A nanobody against a bacterial DUF4325 domain

The site on this bacterial DUF4325 domain-containing protein posed a problem of mixed chemistry. Its largely helical surface placed acidic, basic and amide side chains beside aromatic and aliphatic ones. A binder covering such a surface displaces water from polar groups and generally has to offer them new partners, while still fitting against their nonpolar neighbours. The binder here was a nanobody of 119 residues.

Target sequence: MVIKITDHVTRCHTNNDGEKIFNLIKPLIDKGNKVELSFNGIDSITSSFVNSAFIELLQYFEFSHIRSRLNFISTNKSINQIIRKRFKFETEDRQKLELREAI

Starting nanobody: QVQLVESGGGLVQAGGSLRLSCAASGSTSNTRLMGWYRQAPGKQRELVATISTTGSIYYADSVKGRFTISRDNAKNTVYLQMNSLKPEDTAVYYCRHRTRVGLGFIDYWGQGTQVTVSS

In silico complex, binder last:
């Protein structure tokens, strides 16, 4: 199933923009659907958008589950880098920091 | 600040069943995702199943149709019903709770329970 982001938001800048995308994709992942999310017409995104649209999925799904169901298409290098860095931090780097602070 | 205690492991013959339990205590109100992982000797820890507080369930392909994850919210307990067990299911099974911390999370792990499936 392909979802075109520009059918739902005009830009990917705010937490509200991301929440709209989250509310579309989370139920589909729950059902076990594969989702292709198209960034066609989007040149740049923010961490605020990524946090509310995609990072929030980690509260409900293991990262391997997300990766098996969600694919990003029509992206660019900047979009891929922001998404990759945010997921890497939350799945790998944050846990290391929190463990050190607990000691 | 979450403590997890697994129980229900043991020795069982191939084709048999076991039911694992994971009871959580402490500050559990921010836990959104719970699950089971397993690790056989000499292998990497692998995901078995997860369940979220909204009821989203995921199974690894190797256990689909044989294992069932469920939860009791009132008791803060997650279960893994393991049916049609195979020798390759032999592992230490770990409970994991994912707890929200701001925009991210911390994972809490139990100490593990041994499951041994004899042929």
């Amino acid at each position: 199933m392909v979802i075109k982001i520009t059918d739902h938001v005009t830009r990917c800048h705010t937490n509200n923009d991301g929440e709209k995308i989250f509310n579309l994709i989370k139920p589909l992942i729950d059902k076990g659907n594969k989702v292709e999310l198209s960034f066609n017409g989007i040149d740049s995104i923010t961490s605020s958008f990524v946090n509310s649209a995609f990072i929030e999925l980690l509260q409900y799904f293991e990262f391997s589950h997300i990766r098996s169901r969600l694919n990003f298409i029509s992206t660019n290098k900047s979009i891929n880098q922001i998404i990759r860095k945010r997921f890497k931090f939350e799945t790998e780097d944050r846990q290391k920091l929190e463990l050190r602070e607990a000691i | 600040q979450v403590q997890l205690v697994e129980s229900g492991g043991g020795l069982v013959q191939a084709g048999g069943s076991l039911r694992l339990s994971c009871a959580a205590s402490g500050s559990t109100s921010n836990t959104r995702l719970m699950g089971w992982y397993r690790q056989a000797p000499g292998k990497q820890r692998e995901l078995v199943a997860t369940i979220s507080t909204t009821g989203s369930i995921y199974y690894a392909d190797s256990v689909k149709g044989r294992f069932t994850i469920s939860r009791d919210n009132a008791k803060n307990t997650v279960y893994l019903q393991m049916n049609s067990l195979k020798p390759e299911d032999t592992a230490v099974y770990y409970c994991r709770h994912r707890t929200r911390v701001g925009l991210g999370f911390i994972d809490y792990w139990g100490q593990g329970t041994q499951v041994t499936v004899s042929s």

All structures and effects on binding were computed predictions, not measurements. Each mutant was made from the best design so far, the incumbent, and compared with it. Residues were numbered sequentially along each chain, without an antibody numbering scheme, and every substitution was in the binder.

1. Arg32 in CDR1, which lay against target Gln59, was changed to Lys. Relative to the starting design, the substitution was predicted to benefit binding, and the mutant became the incumbent. Lys32 kept the same contact, and the gains appeared elsewhere: binder Leu33 reached target Gln59, while binder Ser56 and Arg98 formed hydrogen bonds to target Lys26 and the backbone of target Phe61, respectively. The smaller cationic group may have let the neighbouring loops settle closer.

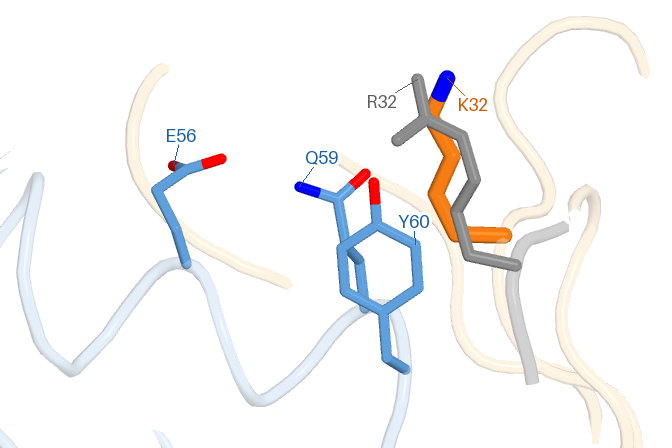
Arg32 to Lys beside target Glu56, Gln59 and Tyr60, with the old side chain gray, the new one orange and target residues blue. Only one of the repeated predictions is pictured each time, with dashes for its possible hydrogen bonds; the description keeps to bonds found in a majority of the models.

2. Ile106 in CDR3, which rested on target Arg94, Gln95 and Glu98, was changed to Asp. The predicted interaction with the target suffered, and the incumbent was kept. Asp106 still touched target Arg94 and Glu98, but target Gln95 lost both this contact and its hydrogen bond with the backbone of binder Asp107. Placing a carboxylate close to that of target Glu98 probably introduced repulsion.

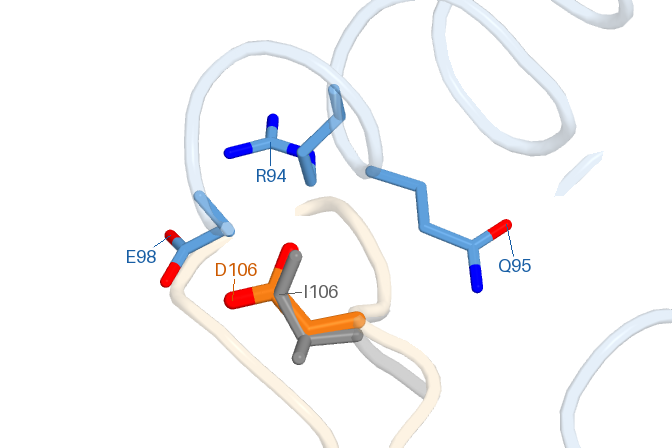
Ile106 to Asp beside target Arg94, Gln95 and Glu98.

3. Ile106, against the same three target residues, was next changed to Val. The modelled interface remained about as strong, and Ile106 was retained. Val106 touched target Arg94 and Glu98 but no longer Gln95. A shorter branched hydrocarbon apparently supplied enough packing without bringing in a conflicting charge.

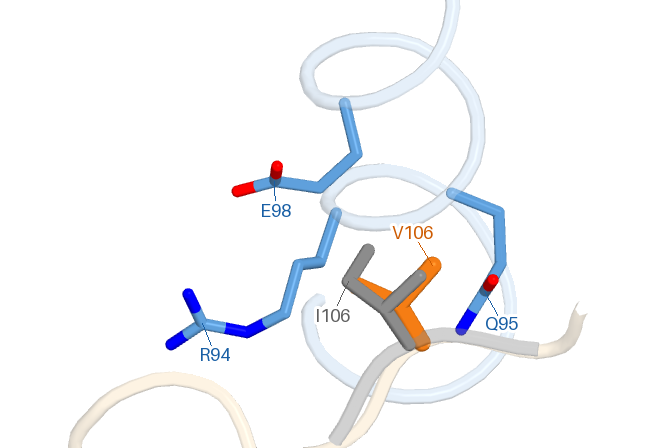
Ile106 to Val beside target Arg94, Gln95 and Glu98.

4. Three CDR3 substitutions were combined: Arg100 to Asn, Gly104 to Arg and Ile106 to Tyr. Arg100 had formed a salt bridge with target Glu56, Gly104 had grazed target Glu90 and Arg94, and Ile106 had lain on target Arg94, Gln95 and Glu98. The combination was predicted to be highly detrimental to binding and was discarded. Asn100 touched target Gln59 in place of the salt bridge, and Tyr106 found no lasting partner. Arg104 paired with target Glu98 but also approached the like charge of target Arg94. Any of the three could have contributed to the loss.

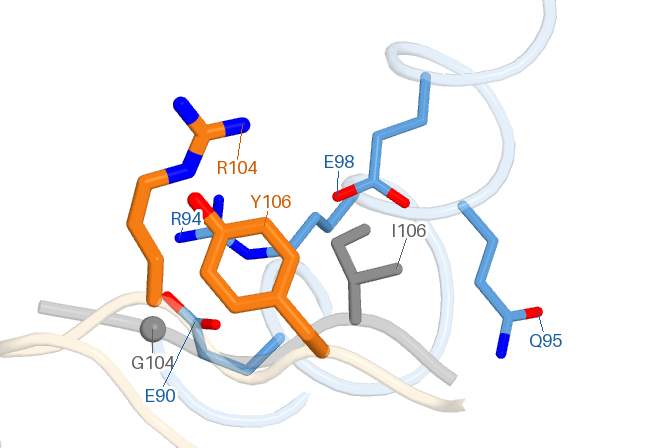
Gly104 to Arg and Ile106 to Tyr beside target Glu90, Arg94, Gln95 and Glu98.

5. Asp107 in CDR3, which touched target Gln95 and made a backbone hydrogen bond to it, was changed to Phe. The computed interaction suffered severely, and the incumbent stood. Phe107 lay against target Glu98 instead, the hydrogen bond disappeared, and the nanobody shifted, altering contacts in CDR1 and CDR2 as well. The bulk of the ring, the loss of charge, or both may have been responsible.

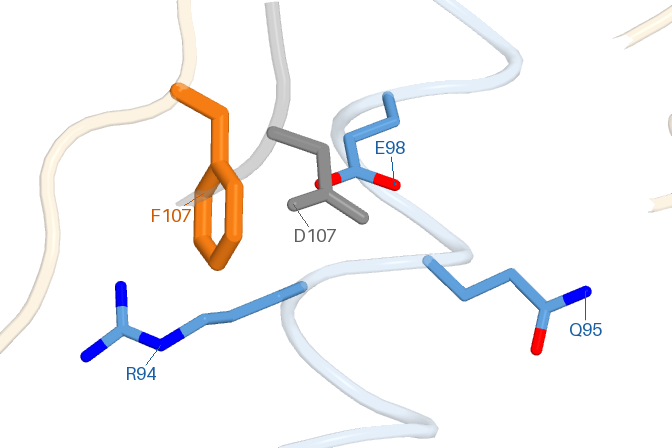
Asp107 to Phe beside target Arg94, Gln95 and Glu98.

6. Arg98 in CDR3 was changed to Leu. The arginine had formed a salt bridge with target Glu62 and hydrogen bonds to the backbone of target Leu58 and Phe61. In the prediction, the substitution greatly weakened the interface, and it was not kept. The mutant could not be placed reliably on the target. Leucine has neither a charge nor side-chain hydrogen bond donors, so a polar anchor had probably been removed.

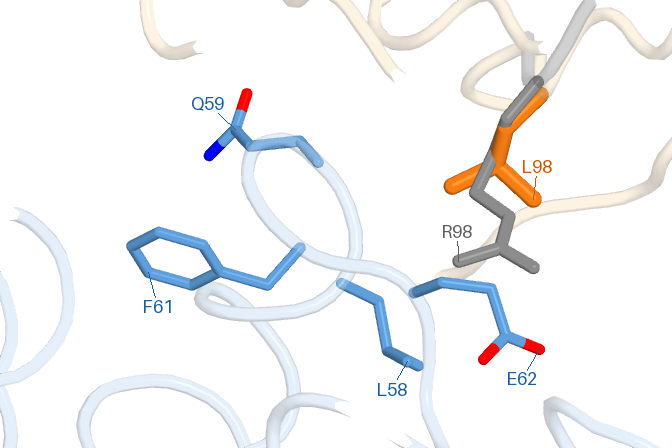
Arg98 to Leu with target Leu58, Gln59, Phe61 and Glu62.

7. Leu103 in CDR3, which only brushed target Asn51, Ile55 and Glu56, was changed to Val. The substitution was expected to be beneficial for binding, and it joined Lys32 in the new incumbent. Val103 settled against target Asn51. Valine is shorter and has fewer conformations than leucine, which may have allowed a definite contact to replace the glancing ones.

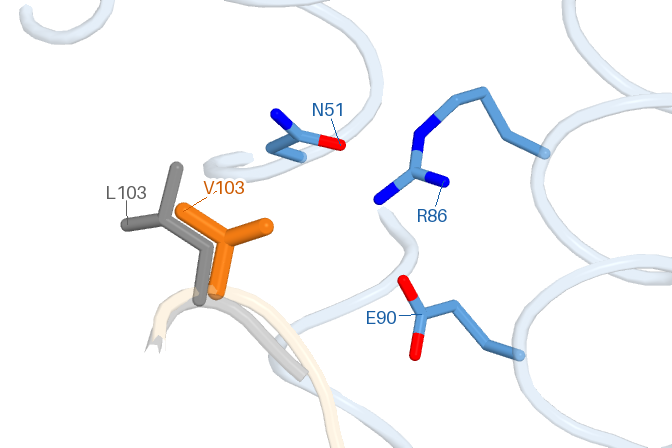
Leu103 to Val beside target Asn51, Arg86 and Glu90.

8. Gly104, in marginal contact with target Glu90 and Arg94, was changed to Val. The predicted interaction suffered badly, and glycine was retained. Val104 rested on target Arg94, but the nanobody moved, and binder Val103 lost its contact with target Asn51. A branched residue may have been incompatible with the space or backbone conformation available at this point in the loop.

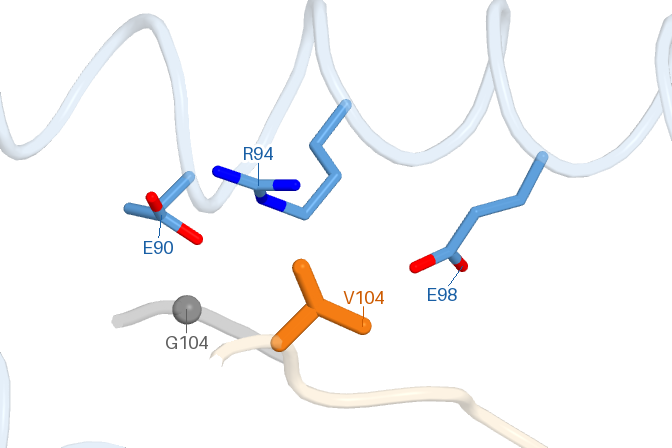
Gly104 to Val beside target Glu90, Arg94 and Glu98.

9. Arg96 in CDR3, which formed a salt bridge with target Glu62, was changed to Ser. The computed strength of the interface was essentially unchanged, and the incumbent stayed. Ser96 made no consistent contact, and binder Tyr37 lost its hydrogen bond to target Glu62, although binder Leu33 now touched that glutamate. This salt bridge seemed dispensable, perhaps because binder Arg98 still supplied a countercharge.

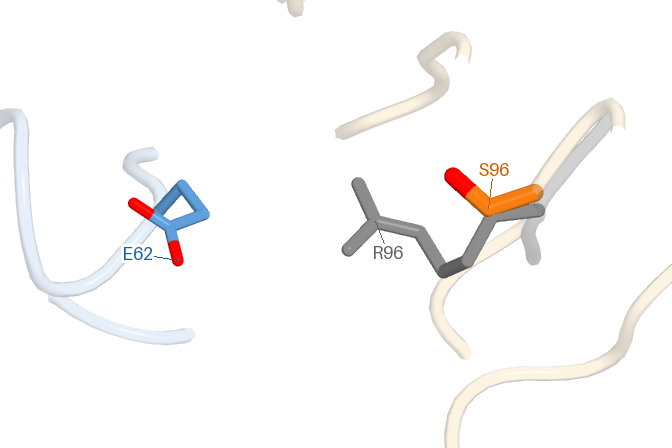
Arg96 to Ser beside target Glu62.

10. Arg98, the partner of target Glu62 and of the backbone at target Leu58 and Phe61, was changed to Ser. The substitution was predicted to be very detrimental to binding and was dropped. As with leucine, no dependable binding orientation emerged. Polarity alone was evidently insufficient, which suggested that this position needed the reach, charge and multiple donors of arginine.

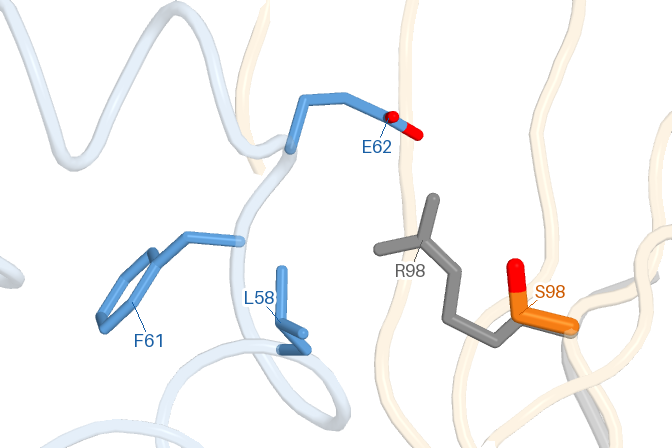
Arg98 to Ser, overlaid on the incumbent's pose, with target Leu58, Phe61 and Glu62.

11. Tyr58 in CDR2, which leaned on target His65, was changed to Phe. The predicted interaction was practically unaffected, and tyrosine was kept. Phe58 made only faint contact with the histidine, implying that neither the hydroxyl group nor close packing here contributed much.

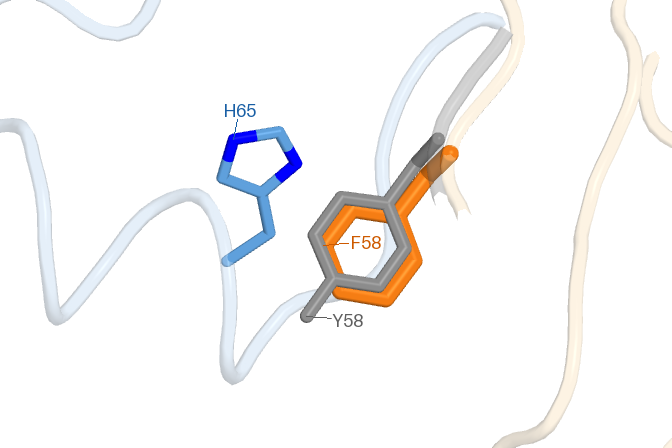
Tyr58 to Phe beside target His65.

12. Leu33 to Pro in CDR1 was combined with Thr50 to Tyr and Tyr58 to Phe in CDR2. Leu33 had covered target Gln59, Tyr60 and Phe61, while Thr50 had touched target Glu62, and Tyr58 target His65. The modelled interface was greatly weakened, and none of the three was carried forward. Pro33 lost target Phe61, Tyr50 spread across target Phe61, Glu62 and His65, and Phe58 still met the histidine. Since Phe58 alone had been neutral, the restrictive proline or the bulky Tyr50 was the likelier cause, though their effects could not be separated.

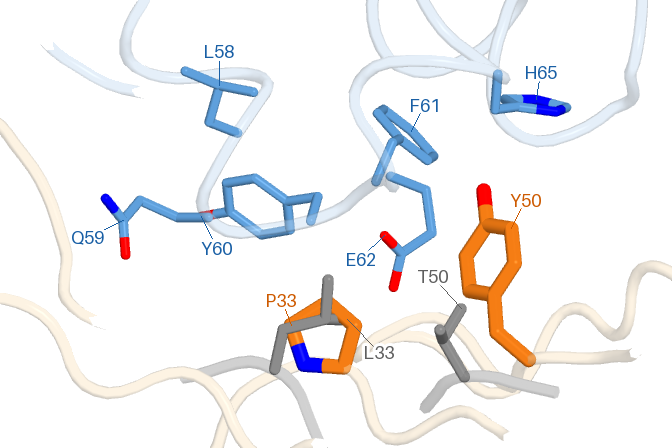
Leu33 to Pro and Thr50 to Tyr beside target Gln59, Tyr60, Phe61, Glu62 and His65.

13. Asp107, with its backbone hydrogen bond to target Gln95, was changed to Asn. Relative to the incumbent, the substitution was expected to be detrimental to binding, and it was set aside. Asn107 preserved the hydrogen bond and also lay against target Gln95, so the contacts did not explain the result. Because both Asn and Phe removed a negative charge, that charge may have mattered.

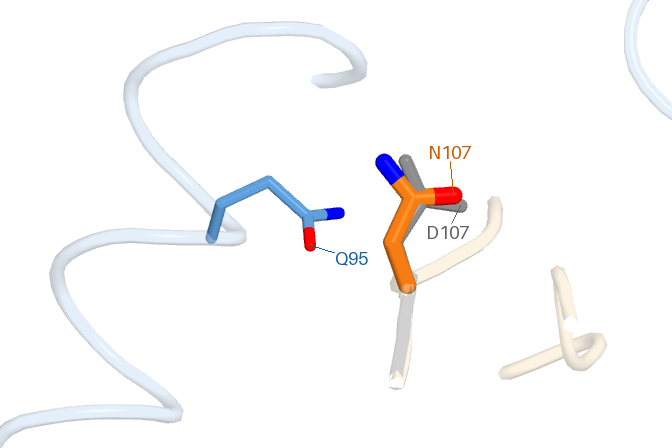
Asp107 to Asn beside target Gln95.

14. Gly104, which scarcely reached target Glu90 and Arg94, was changed to Ala. The computed interaction suffered greatly, and the incumbent remained. Ala104 touched the same residues just as lightly, but its neighbours were disturbed: binder Val103 left target Asn51, and binder Phe105 lost a backbone hydrogen bond to target Gln95. So large an effect from a methyl group suggested that the loop relied on a conformation favored by glycine.

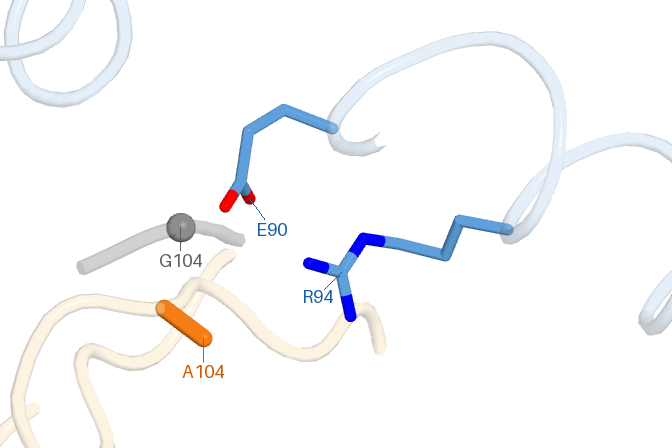
Gly104 to Ala beside target Glu90 and Arg94.

15. Leu33, seated against target Gln59, Tyr60 and Phe61, was changed to Tyr. The prediction showed a much weaker interface, and leucine was retained. Tyr33 still touched target Gln59 and gained a hydrogen bond to target Glu62, but it lost both aromatic partners. Binder Ser56 also lost its hydrogen bond to target Asp30. The new polar contact apparently could not repay the loss of nonpolar packing.

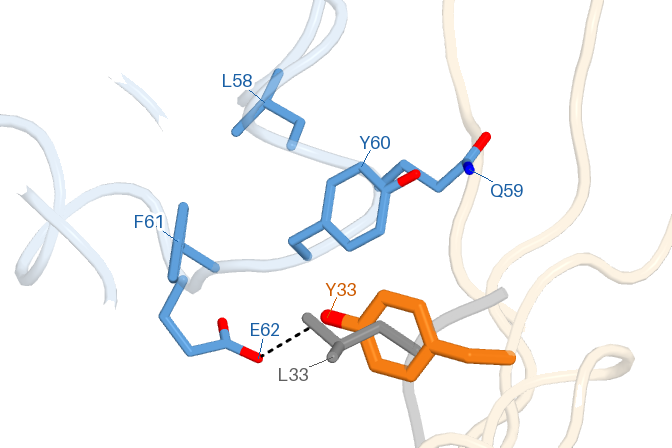
Leu33 to Tyr beside target Leu58, Gln59, Tyr60, Phe61 and Glu62.

16. Gly104, at the fringe of target Glu90 and Arg94, was changed to Tyr. The substitution was predicted to be strongly detrimental to binding and was not adopted. Tyr104 found no stable contact, and the nanobody shifted, drawing binder Ser52 and Thr54 away from target Tyr60. Small, branched and aromatic replacements had now fared alike, which pointed to loop geometry more than to any particular side-chain chemistry.

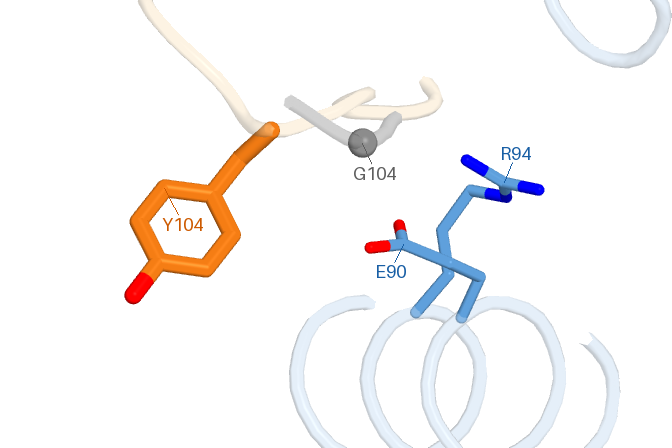
Gly104 to Tyr with target Glu90 and Arg94.

17. Lys32 to Arg in CDR1, Thr54 to Asp in CDR2 and Arg96 to Lys in CDR3 were made together. Lys32 had touched target Gln59, Thr54 had rested on target Tyr60, and Arg96 had paired with target Glu62. The predicted interaction benefited, and the mutant became the incumbent. All three positions kept those partners. Arg32 added a hydrogen bond to target Gln59, and Asp54 added a salt bridge to target Lys26, despite lying near the like charge of target Asp30. The new polar contacts plausibly outweighed that repulsion, but no single substitution could be given the credit.

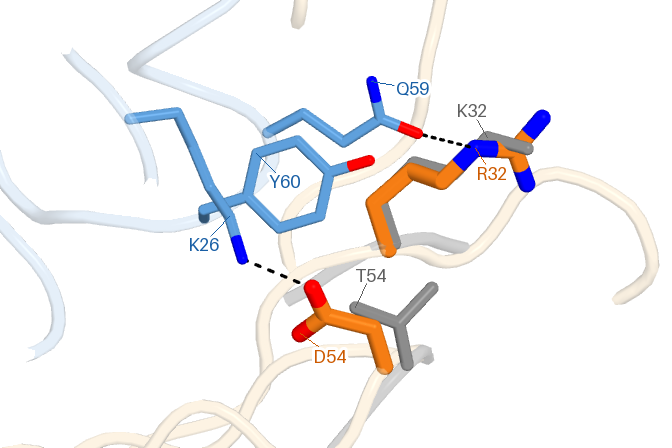
Thr54 to Asp and Lys32 to Arg beside target Lys26, Gln59 and Tyr60.

Mutant 17 was the best design overall, with a confidently modelled interface and far better predicted binding than the starting nanobody. It differed from the start by Thr54 to Asp, Arg96 to Lys and Leu103 to Val, position 32 having returned to Arg.

Final nanobody: QVQLVESGGGLVQAGGSLRLSCAASGSTSNTRLMGWYRQAPGKQRELVATISTDGSIYYADSVKGRFTISRDNAKNTVYLQMNSLKPEDTAVYYCKHRTRVGVGFIDYWGQGTQVTVSS

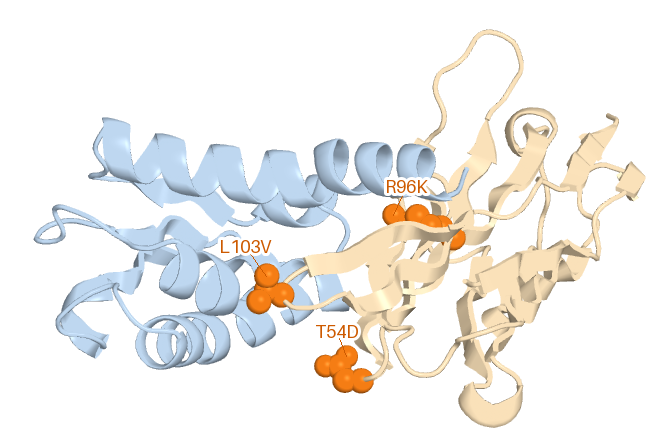
The final complex, with the target pale blue, the binder pale orange and side chains that differ from the start as orange spheres.

Taken together, the predictions favored a binder anchored on the target loop at Phe61 and Glu62 and the helix just before it. Binder position 98 called for arginine, which engaged both the glutamate and the target backbone, and neither Leu nor Ser could stand in. Binder position 96 could pair with the same glutamate as Arg or Lys, yet it tolerated Ser, so salt bridges to a shared partner were not equally valuable. At binder position 33, leucine against target Tyr60 and Phe61 was much preferred to the larger, more polar tyrosine.

Further along CDR3, the predictions favored a compact Val at 103, Gly at 104, a branched aliphatic Ile or Val at 106, and Asp at 107. Binder Arg100 paired with target Glu56 and binder Phe105 covered target Ile55, Leu58 and Gln59, although neither was tested on its own. Binder Asp54, facing target Lys26, was favored as part of a combination. Both Lys and Arg at binder position 32 appeared in improved designs, and binder position 58 accepted Tyr or Phe. The changes to avoid, on these predictions, were removing binder Arg98 or Asp107, disrupting the packing of binder Leu33, adding a side chain at binder position 104, and placing an acid at binder position 106 beside target Glu98.